# Fitting an antibody to a proline-rich loop

Proline-rich loops pose an awkward chemical problem. Proline has no backbone NH to donate, so a binder must work with small nonpolar rings and whichever backbone groups are exposed. This site, on the putative FAD-linked sulfhydryl oxidase 347L from Iridoviridae, has such a loop between helices.

Target sequence: MTDIDPHIWGPSFWSTYHLYASSYPIHPTPIIMDAARSFVKTIPFTLPCSSCTDHAFAYIKNIQKQDPDLISIVSSKMLFEKFFIDFHNSVNYRLGKPLLPESVARKKWRF

Starting antibody Fv: VH: QVQLQHSGGGLEQPGGSLRISCAASGFTISRSTISWVRQAPGKGLQWVSTIIGSGDITHYADSVRGRFTVSRDTSKNMVYLQMNSLRVEDTALYYCVKTESALDFWGQGTLVTVSS VL: DIQMTQSPATLSVSPGETVTLSCRASQSIKLLLAWYRHKAGQAPMILVSGASTRASGAPARFSGSGYGTEFTLTITSLQSEDFAVYYCLQNYDYPLTFGQGTKVEVK

Modelled complex:
Amino acid sequence: MTDIDPHIWGPSFWSTYHLYASSYPIHPTPIIMDAARSFVKTIPFTLPCSSCTDHAFAYIKNIQKQDPDLISIVSSKMLFEKFFIDFHNSVNYRLGKPLLPESVARKKWRF
Amino acid sequence: QVQLQHSGGGLEQPGGSLRISCAASGFTISRSTISWVRQAPGKGLQWVSTIIGSGDITHYADSVRGRFTVSRDTSKNMVYLQMNSLRVEDTALYYCVKTESALDFWGQGTLVTVSS
Amino acid sequence: DIQMTQSPATLSVSPGETVTLSCRASQSIKLLLAWYRHKAGQAPMILVSGASTRASGAPARFSGSGYGTEFTLTITSLQSEDFAVYYCLQNYDYPLTFGQGTKVEVK
């Protein structure tokens, strides 16, 4: 088992995710949406923490139950930002950390 | 096997309307992205419109925005392009195209001619 | 709008030759470029997507490369069906735009 304490990698991973969403097009083309879809589906398998992997996989699978192509996530910058904010807060809730209101989160990662 | 069967082409006058259709087989329209591409006589390829997923997301080239409407009927596995306020420059061979990584699988096209 | 410029406009070559076609974007499109072969009387056929990924069903003699603004398609050992018009397409931003085409014709 090669688990790494999330406090070591977490801030860097979150910065990566939120900056990706911040740079996402307002009107993405289909291939940009497909790349984003693939990125989201692979997130759980890149996490160096078994419980983190299990949480992320379940979170994304639950969305896919009603939206198998993740259209509600990848179809615009606003939706993509919202997904990562909600995902981030789901992790913070599980870890007993403070949650960030959507408006505050959007301002924090706005560039 | 992915196939796209065209119908509905023909001759129309400027200012008229025409609907062209594309029947999909080997895949379902409800989870697919479809684009329309046209080629005017003696010209290159021009992207016209794209309809994504559920059909709530559509995009149009500036030259057709407000005049053309892309839509679909998932029960019939069909995509439509409603062309209103037709102009002579809309004369072209119109392709429907299944979009995956790019404009991947093309129908054979249907000819639309606009002349007085 | 992103303009795509192809060169040369026309290329006269013999069967069996290796050719390289060029496509230039007016701004960076990263790797989001596709190549098509368009034979008269047929629908266009995708050859390459993502600048360098050969499409399923495209012959192995086709290869693409490039990133940013400059892209190439290489056709090794030209076959009779390769005498056609070739288009590049950017799918980075709306509107999607094609190059004006390169005609490859028999010498």

Every structure and binding outcome here is computed, and none is measured. Numbering is sequential along each chain. A script makes each mutant from the parent, the best design so far.

1. Q: Is binding worse or better with heavy-chain T33→S + light-chain Y94→F? A: Predicted to be better. The serine rests on target P30, as the threonine does. Phenylalanine keeps tyrosine's packing against target H27, P28 and T29, adding P30 and a hydrogen bond between its backbone and H27's. The loop may sit more snugly, though neither edit can take sole credit. Both carry forward.

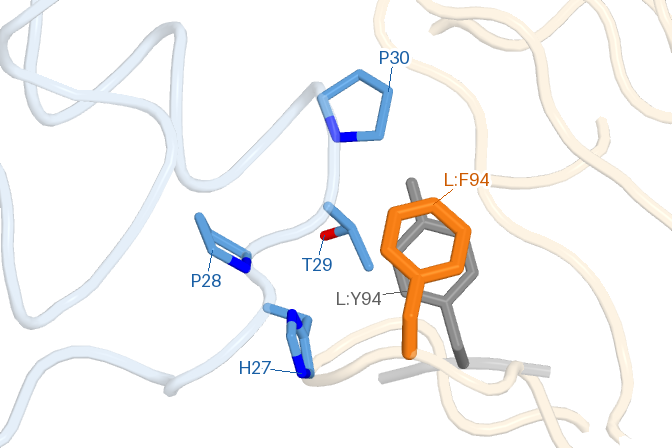
Light-chain Y94→F beside target H27, P28, T29 and P30, with the old side chain gray, the new one orange and the target blue. Dashes in these pictures mark polar contacts in a single prediction; the text goes by what most predictions agree on, which may be fewer bonds.

2. Q: Is binding diminished in the heavy-chain S33→T + G55→N mutant? A: Yes, predicted binding is diminished. Threonine still meets target P30, and asparagine presses against target I71, which glycine only grazes. These contacts do not explain the loss. The parent stays.

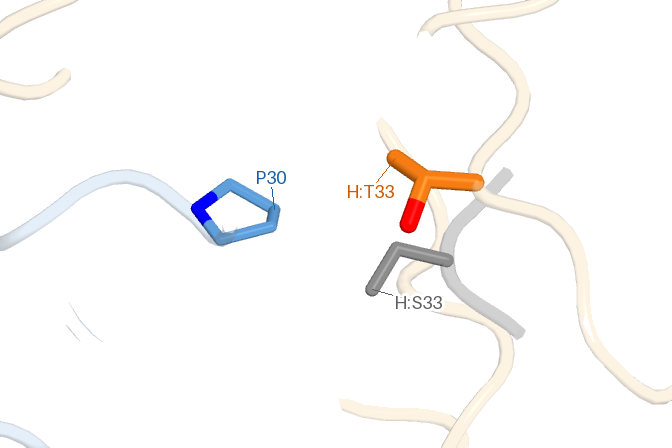
Heavy-chain S33→T beside target P30.

3. Q: What does light-chain F94→W do to the strength of the complex? A: It greatly weakens the modelled complex. Phenylalanine lies along target H27 through P30, whereas the mutant cannot be placed reliably. Tryptophan's double ring is probably too large for that space.

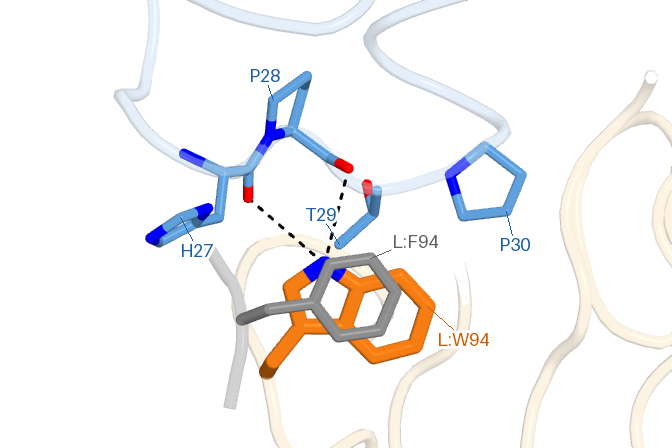
Light-chain F94→W with target H27 through P30.

4. Q: How would binding shift with heavy-chain H59→T + light-chain N91→L? A: It is predicted to weaken sharply. Histidine's packing on target H27 disappears, and threonine finds no lasting partner. Leucine keeps the backbone hydrogen bond to target T29 and adds contact with I31. Losing the histidine is a plausible cause, but the leucine could also be responsible.

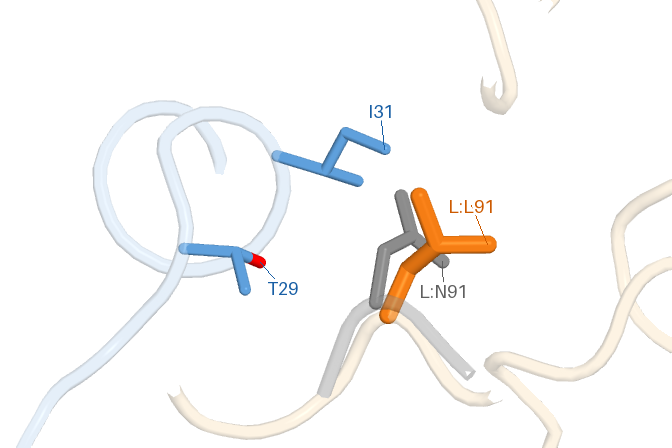
Light-chain N91→L with target T29 and I31.

5. Q: Suppose someone swaps in light-chain Y92→K + L96→K. Is that an upgrade? A: No, a large predicted downgrade. In the parent, Y92 covers target P25 and I32 and hydrogen-bonds to the S23 backbone, while L96 brushes target T29. The mutant has no dependable pose, perhaps because lysines bring charge to a largely nonpolar surface.

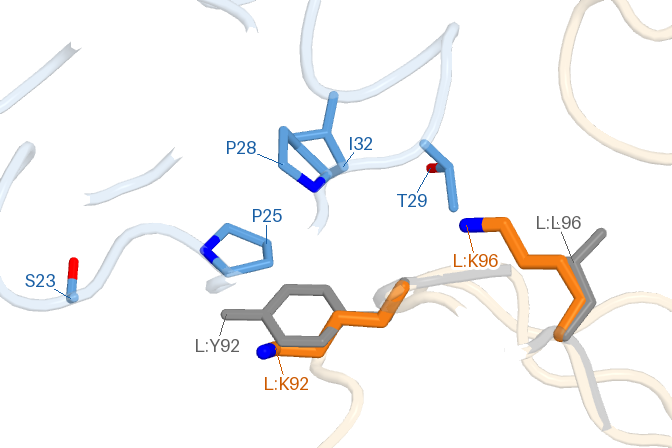
Light-chain Y92→K + L96→K, laid onto the parent's pose, with target S23, P25, T29 and I32.

6. Q: Is binding worse or better with heavy-chain S54→D? A: Neither; the prediction is about unchanged. Serine lies against target D69 and I71. Aspartate keeps I71 and forms a salt bridge with target R37, but sits near the target's acidic D34 and D69. Attraction and repulsion may cancel, and the edit is dropped.

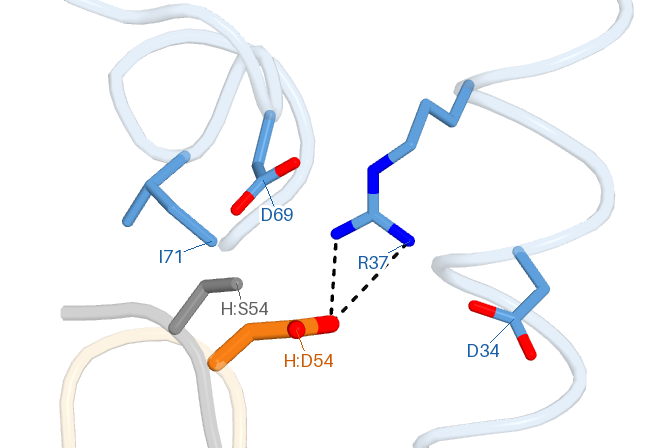
Heavy-chain S54→D among target D34, R37, D69 and I71.

7. Q: Is binding diminished with heavy-chain S33→D + light-chain D93→L? A: Yes, severely, in the prediction. The parent's serine touches target P30, while its aspartate contacts target P25 and hydrogen-bonds to the H27 backbone. The mutant's placement is uncertain. Either a charge beside proline or the loss of a polar partner for the loop could be costly.

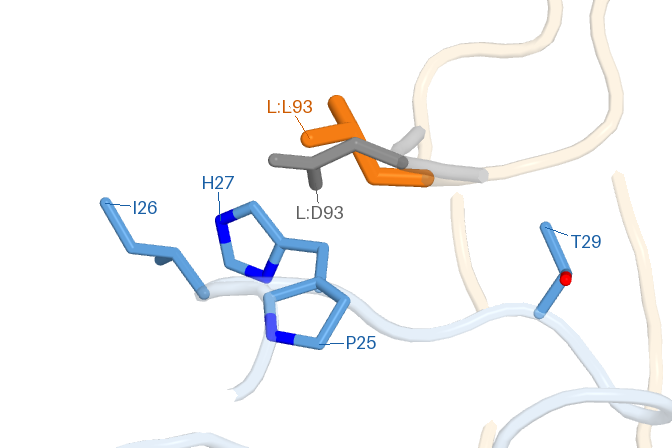
Light-chain D93→L with target P25, I26, H27 and T29.

8. Q: What does heavy-chain S33→Y do to the strength of the complex? A: It greatly lowers the predicted strength. Serine fits against target P30, but tyrosine yields no trustworthy pose. There is probably too little room for an aromatic ring.

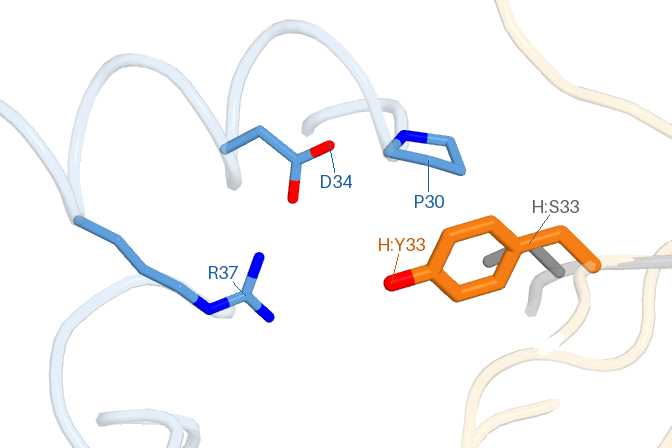
Heavy-chain S33→Y with target P30, D34 and R37.

9. Q: How would binding shift if the binder took on light-chain L96→K alone? A: It is expected to weaken greatly. Both side chains only skim target T29, so contacts offer no explanation, though burying a charge might. This edit is damaging even without its partner from mutant 5.

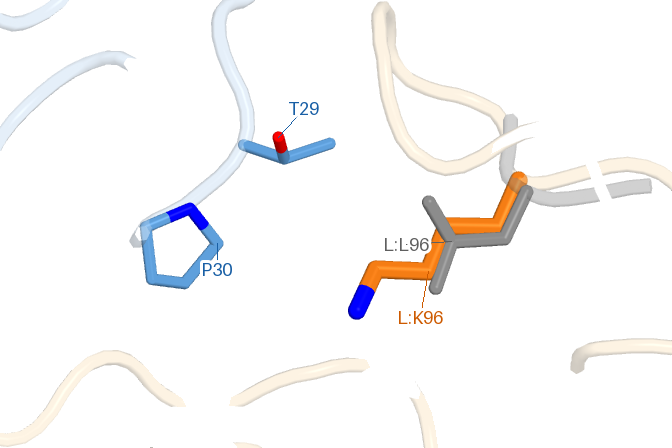
Light-chain L96→K near target T29 and P30.

10. Q: Would swapping in light-chain D93→E + F94→H be an upgrade? A: No, the prediction is more of a wash. Glutamate stays on target P25 but loses aspartate's hydrogen bond to the H27 backbone. Histidine keeps phenylalanine's backbone bond to target H27 and its T29 contact, trading the other packing for a hydrogen bond to the P28 backbone. Gains may offset losses, and the parent stays.

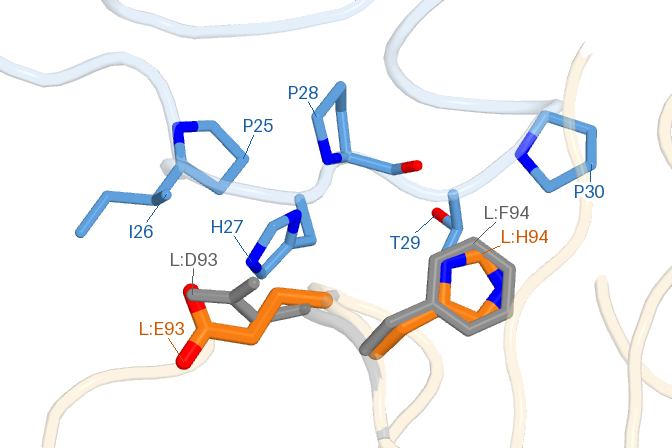
Light-chain D93→E + F94→H along target P25 through P30.

11. Q: Is binding worse or better with light-chain F94→T? A: Predicted to be far worse. No reliable pose emerges, and a short, branched side chain probably cannot span target H27 through P30 as phenylalanine does. Together with the other variants here, this suggests a space suited to a single flat ring.

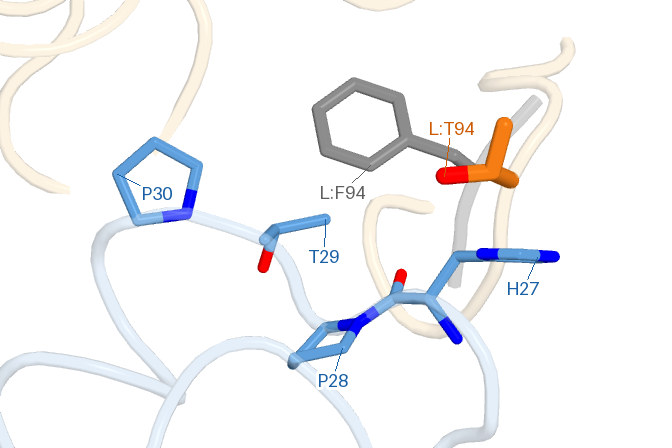
Light-chain F94→T, laid onto the parent's pose, with target H27 through P30.

12. Q: Is binding diminished in the light-chain Y92→F mutant? A: No; predicted binding is enhanced. Removing the hydroxyl gives up a hydrogen bond to the target's S23 backbone, but the ring still covers P25 and I32. Light-chain D93 also gains a hydrogen bond to the backbone of target I26, which may more than repay the loss. This mutant becomes the parent.

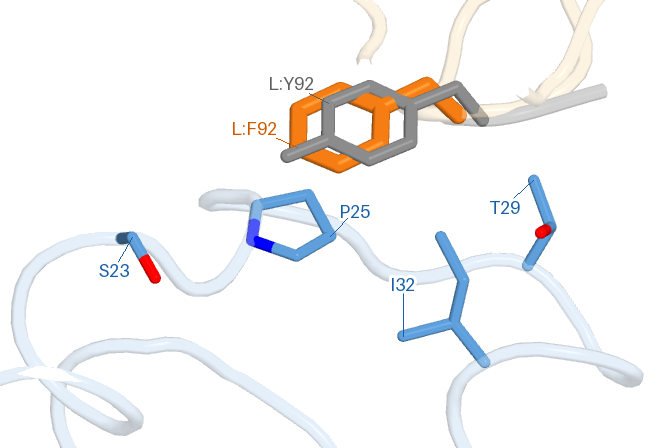
Light-chain Y92→F with target S23, P25, T29 and I32.

13. Q: What does heavy-chain S54→N do to the strength of the complex? A: Nothing notable is predicted. Serine's contact with target D69 fades to a graze with asparagine, while light-chain D93 picks up packing against target H27. These small shifts may balance, and the edit is left behind.

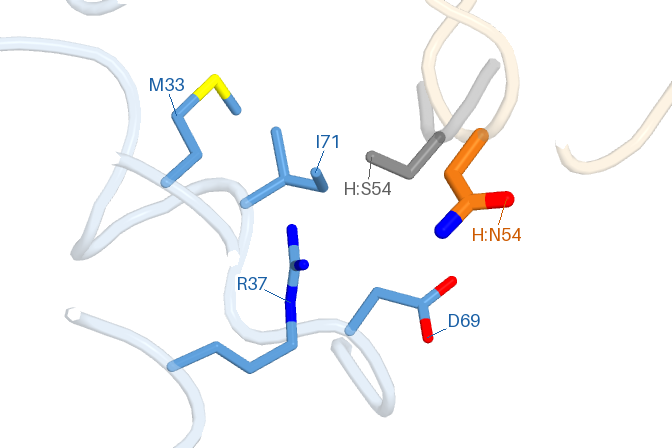
Heavy-chain S54→N near target M33, R37, D69 and I71.

14. Q: How would binding shift with light-chain D93→Y? A: Computed binding weakens steeply. Tyrosine retains target P25 but loses aspartate's hydrogen bonds to the I26 and H27 backbone. Light-chain K30 also loses a hydrogen bond to target S23, although heavy-chain I52 gains contact with target M33. Since mutant 10 tolerates losing the H27 bond, tyrosine's bulk may matter alongside the missing bonds.

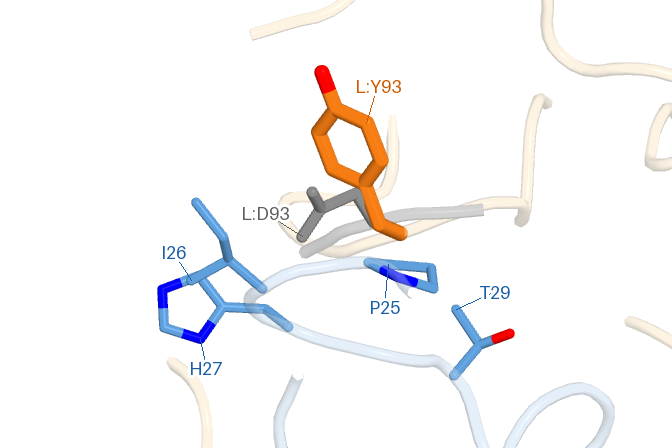
Light-chain D93→Y with target P25, I26, H27 and T29.

15. Q: Suppose someone swaps in heavy-chain T99→M. Is that an upgrade? A: Yes, a predicted upgrade. Both residues lie against target P30, so the contacts alone do not say why. Methionine's flexible, nonpolar chain may mould better to the proline ring. The edit joins the parent.

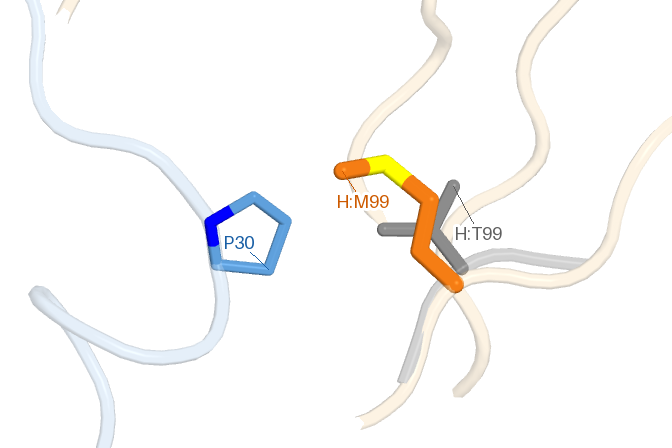
Heavy-chain T99→M beside target P30.

16. Q: Is binding worse or better with heavy-chain S54→R + E100→K? A: Neither; modelled binding hardly moves. Serine scarcely reaches the target in this parent. Arginine forms a salt bridge with target D69 but approaches the positive R37, so the charge effects may again cancel. Lysine, like glutamate, only brushes target I31. Neither edit is kept.

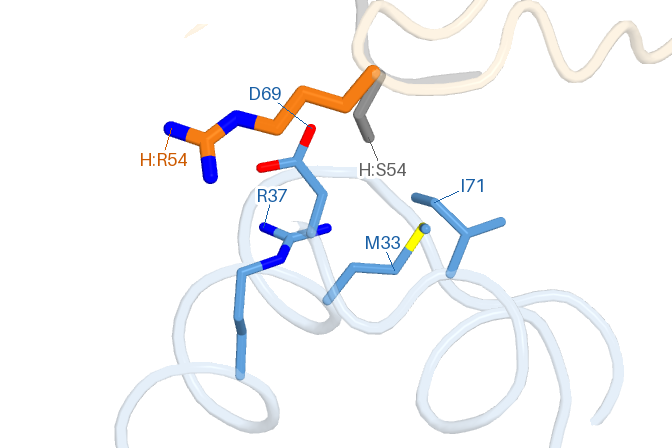
Heavy-chain S54→R among target M33, R37, D69 and I71.

The best design is mutant 15, carrying heavy-chain T33→S + T99→M and light-chain Y92→F + Y94→F. It is predicted to bind far better than the start, with a confidently modelled interface.

Final sequence: VH: QVQLQHSGGGLEQPGGSLRISCAASGFTISRSSISWVRQAPGKGLQWVSTIIGSGDITHYADSVRGRFTVSRDTSKNMVYLQMNSLRVEDTALYYCVKMESALDFWGQGTLVTVSS VL: DIQMTQSPATLSVSPGETVTLSCRASQSIKLLLAWYRHKAGQAPMILVSGASTRASGAPARFSGSGYGTEFTLTITSLQSEDFAVYYCLQNFDFPLTFGQGTKVEVK

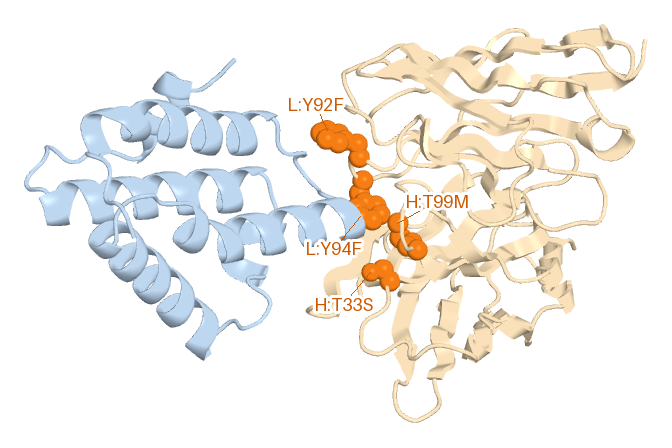
The final complex, with the target pale blue, the binder pale orange and side chains that differ from the start as orange spheres.

The predictions favor a binder that follows the target's loop closely. Light-chain F92 covers target P25 and I32, and light-chain F94 spans target H27 through P30, with a plain phenyl ring serving well at both. Between them, light-chain D93 offers a small acidic side chain to the loop's backbone. Target P30 is met by heavy-chain S33, I52 and M99, a small residue alongside larger nonpolar ones. Around this core, light-chain K30, L32 and N91 engage target S23, I32 and T29 respectively, heavy-chain H59 rests on target H27, and heavy-chain R31 forms a salt bridge with target D69.

The predictions disfavor bulk at heavy-chain 33 or light-chain 93, a double ring or short branched residue at light-chain 94, and lysine at light-chain 96. They show no benefit from either charge at heavy-chain 54, where acidic and basic target residues sit side by side. What they reward is a close fit around the prolines, with polar partners for the backbone between them.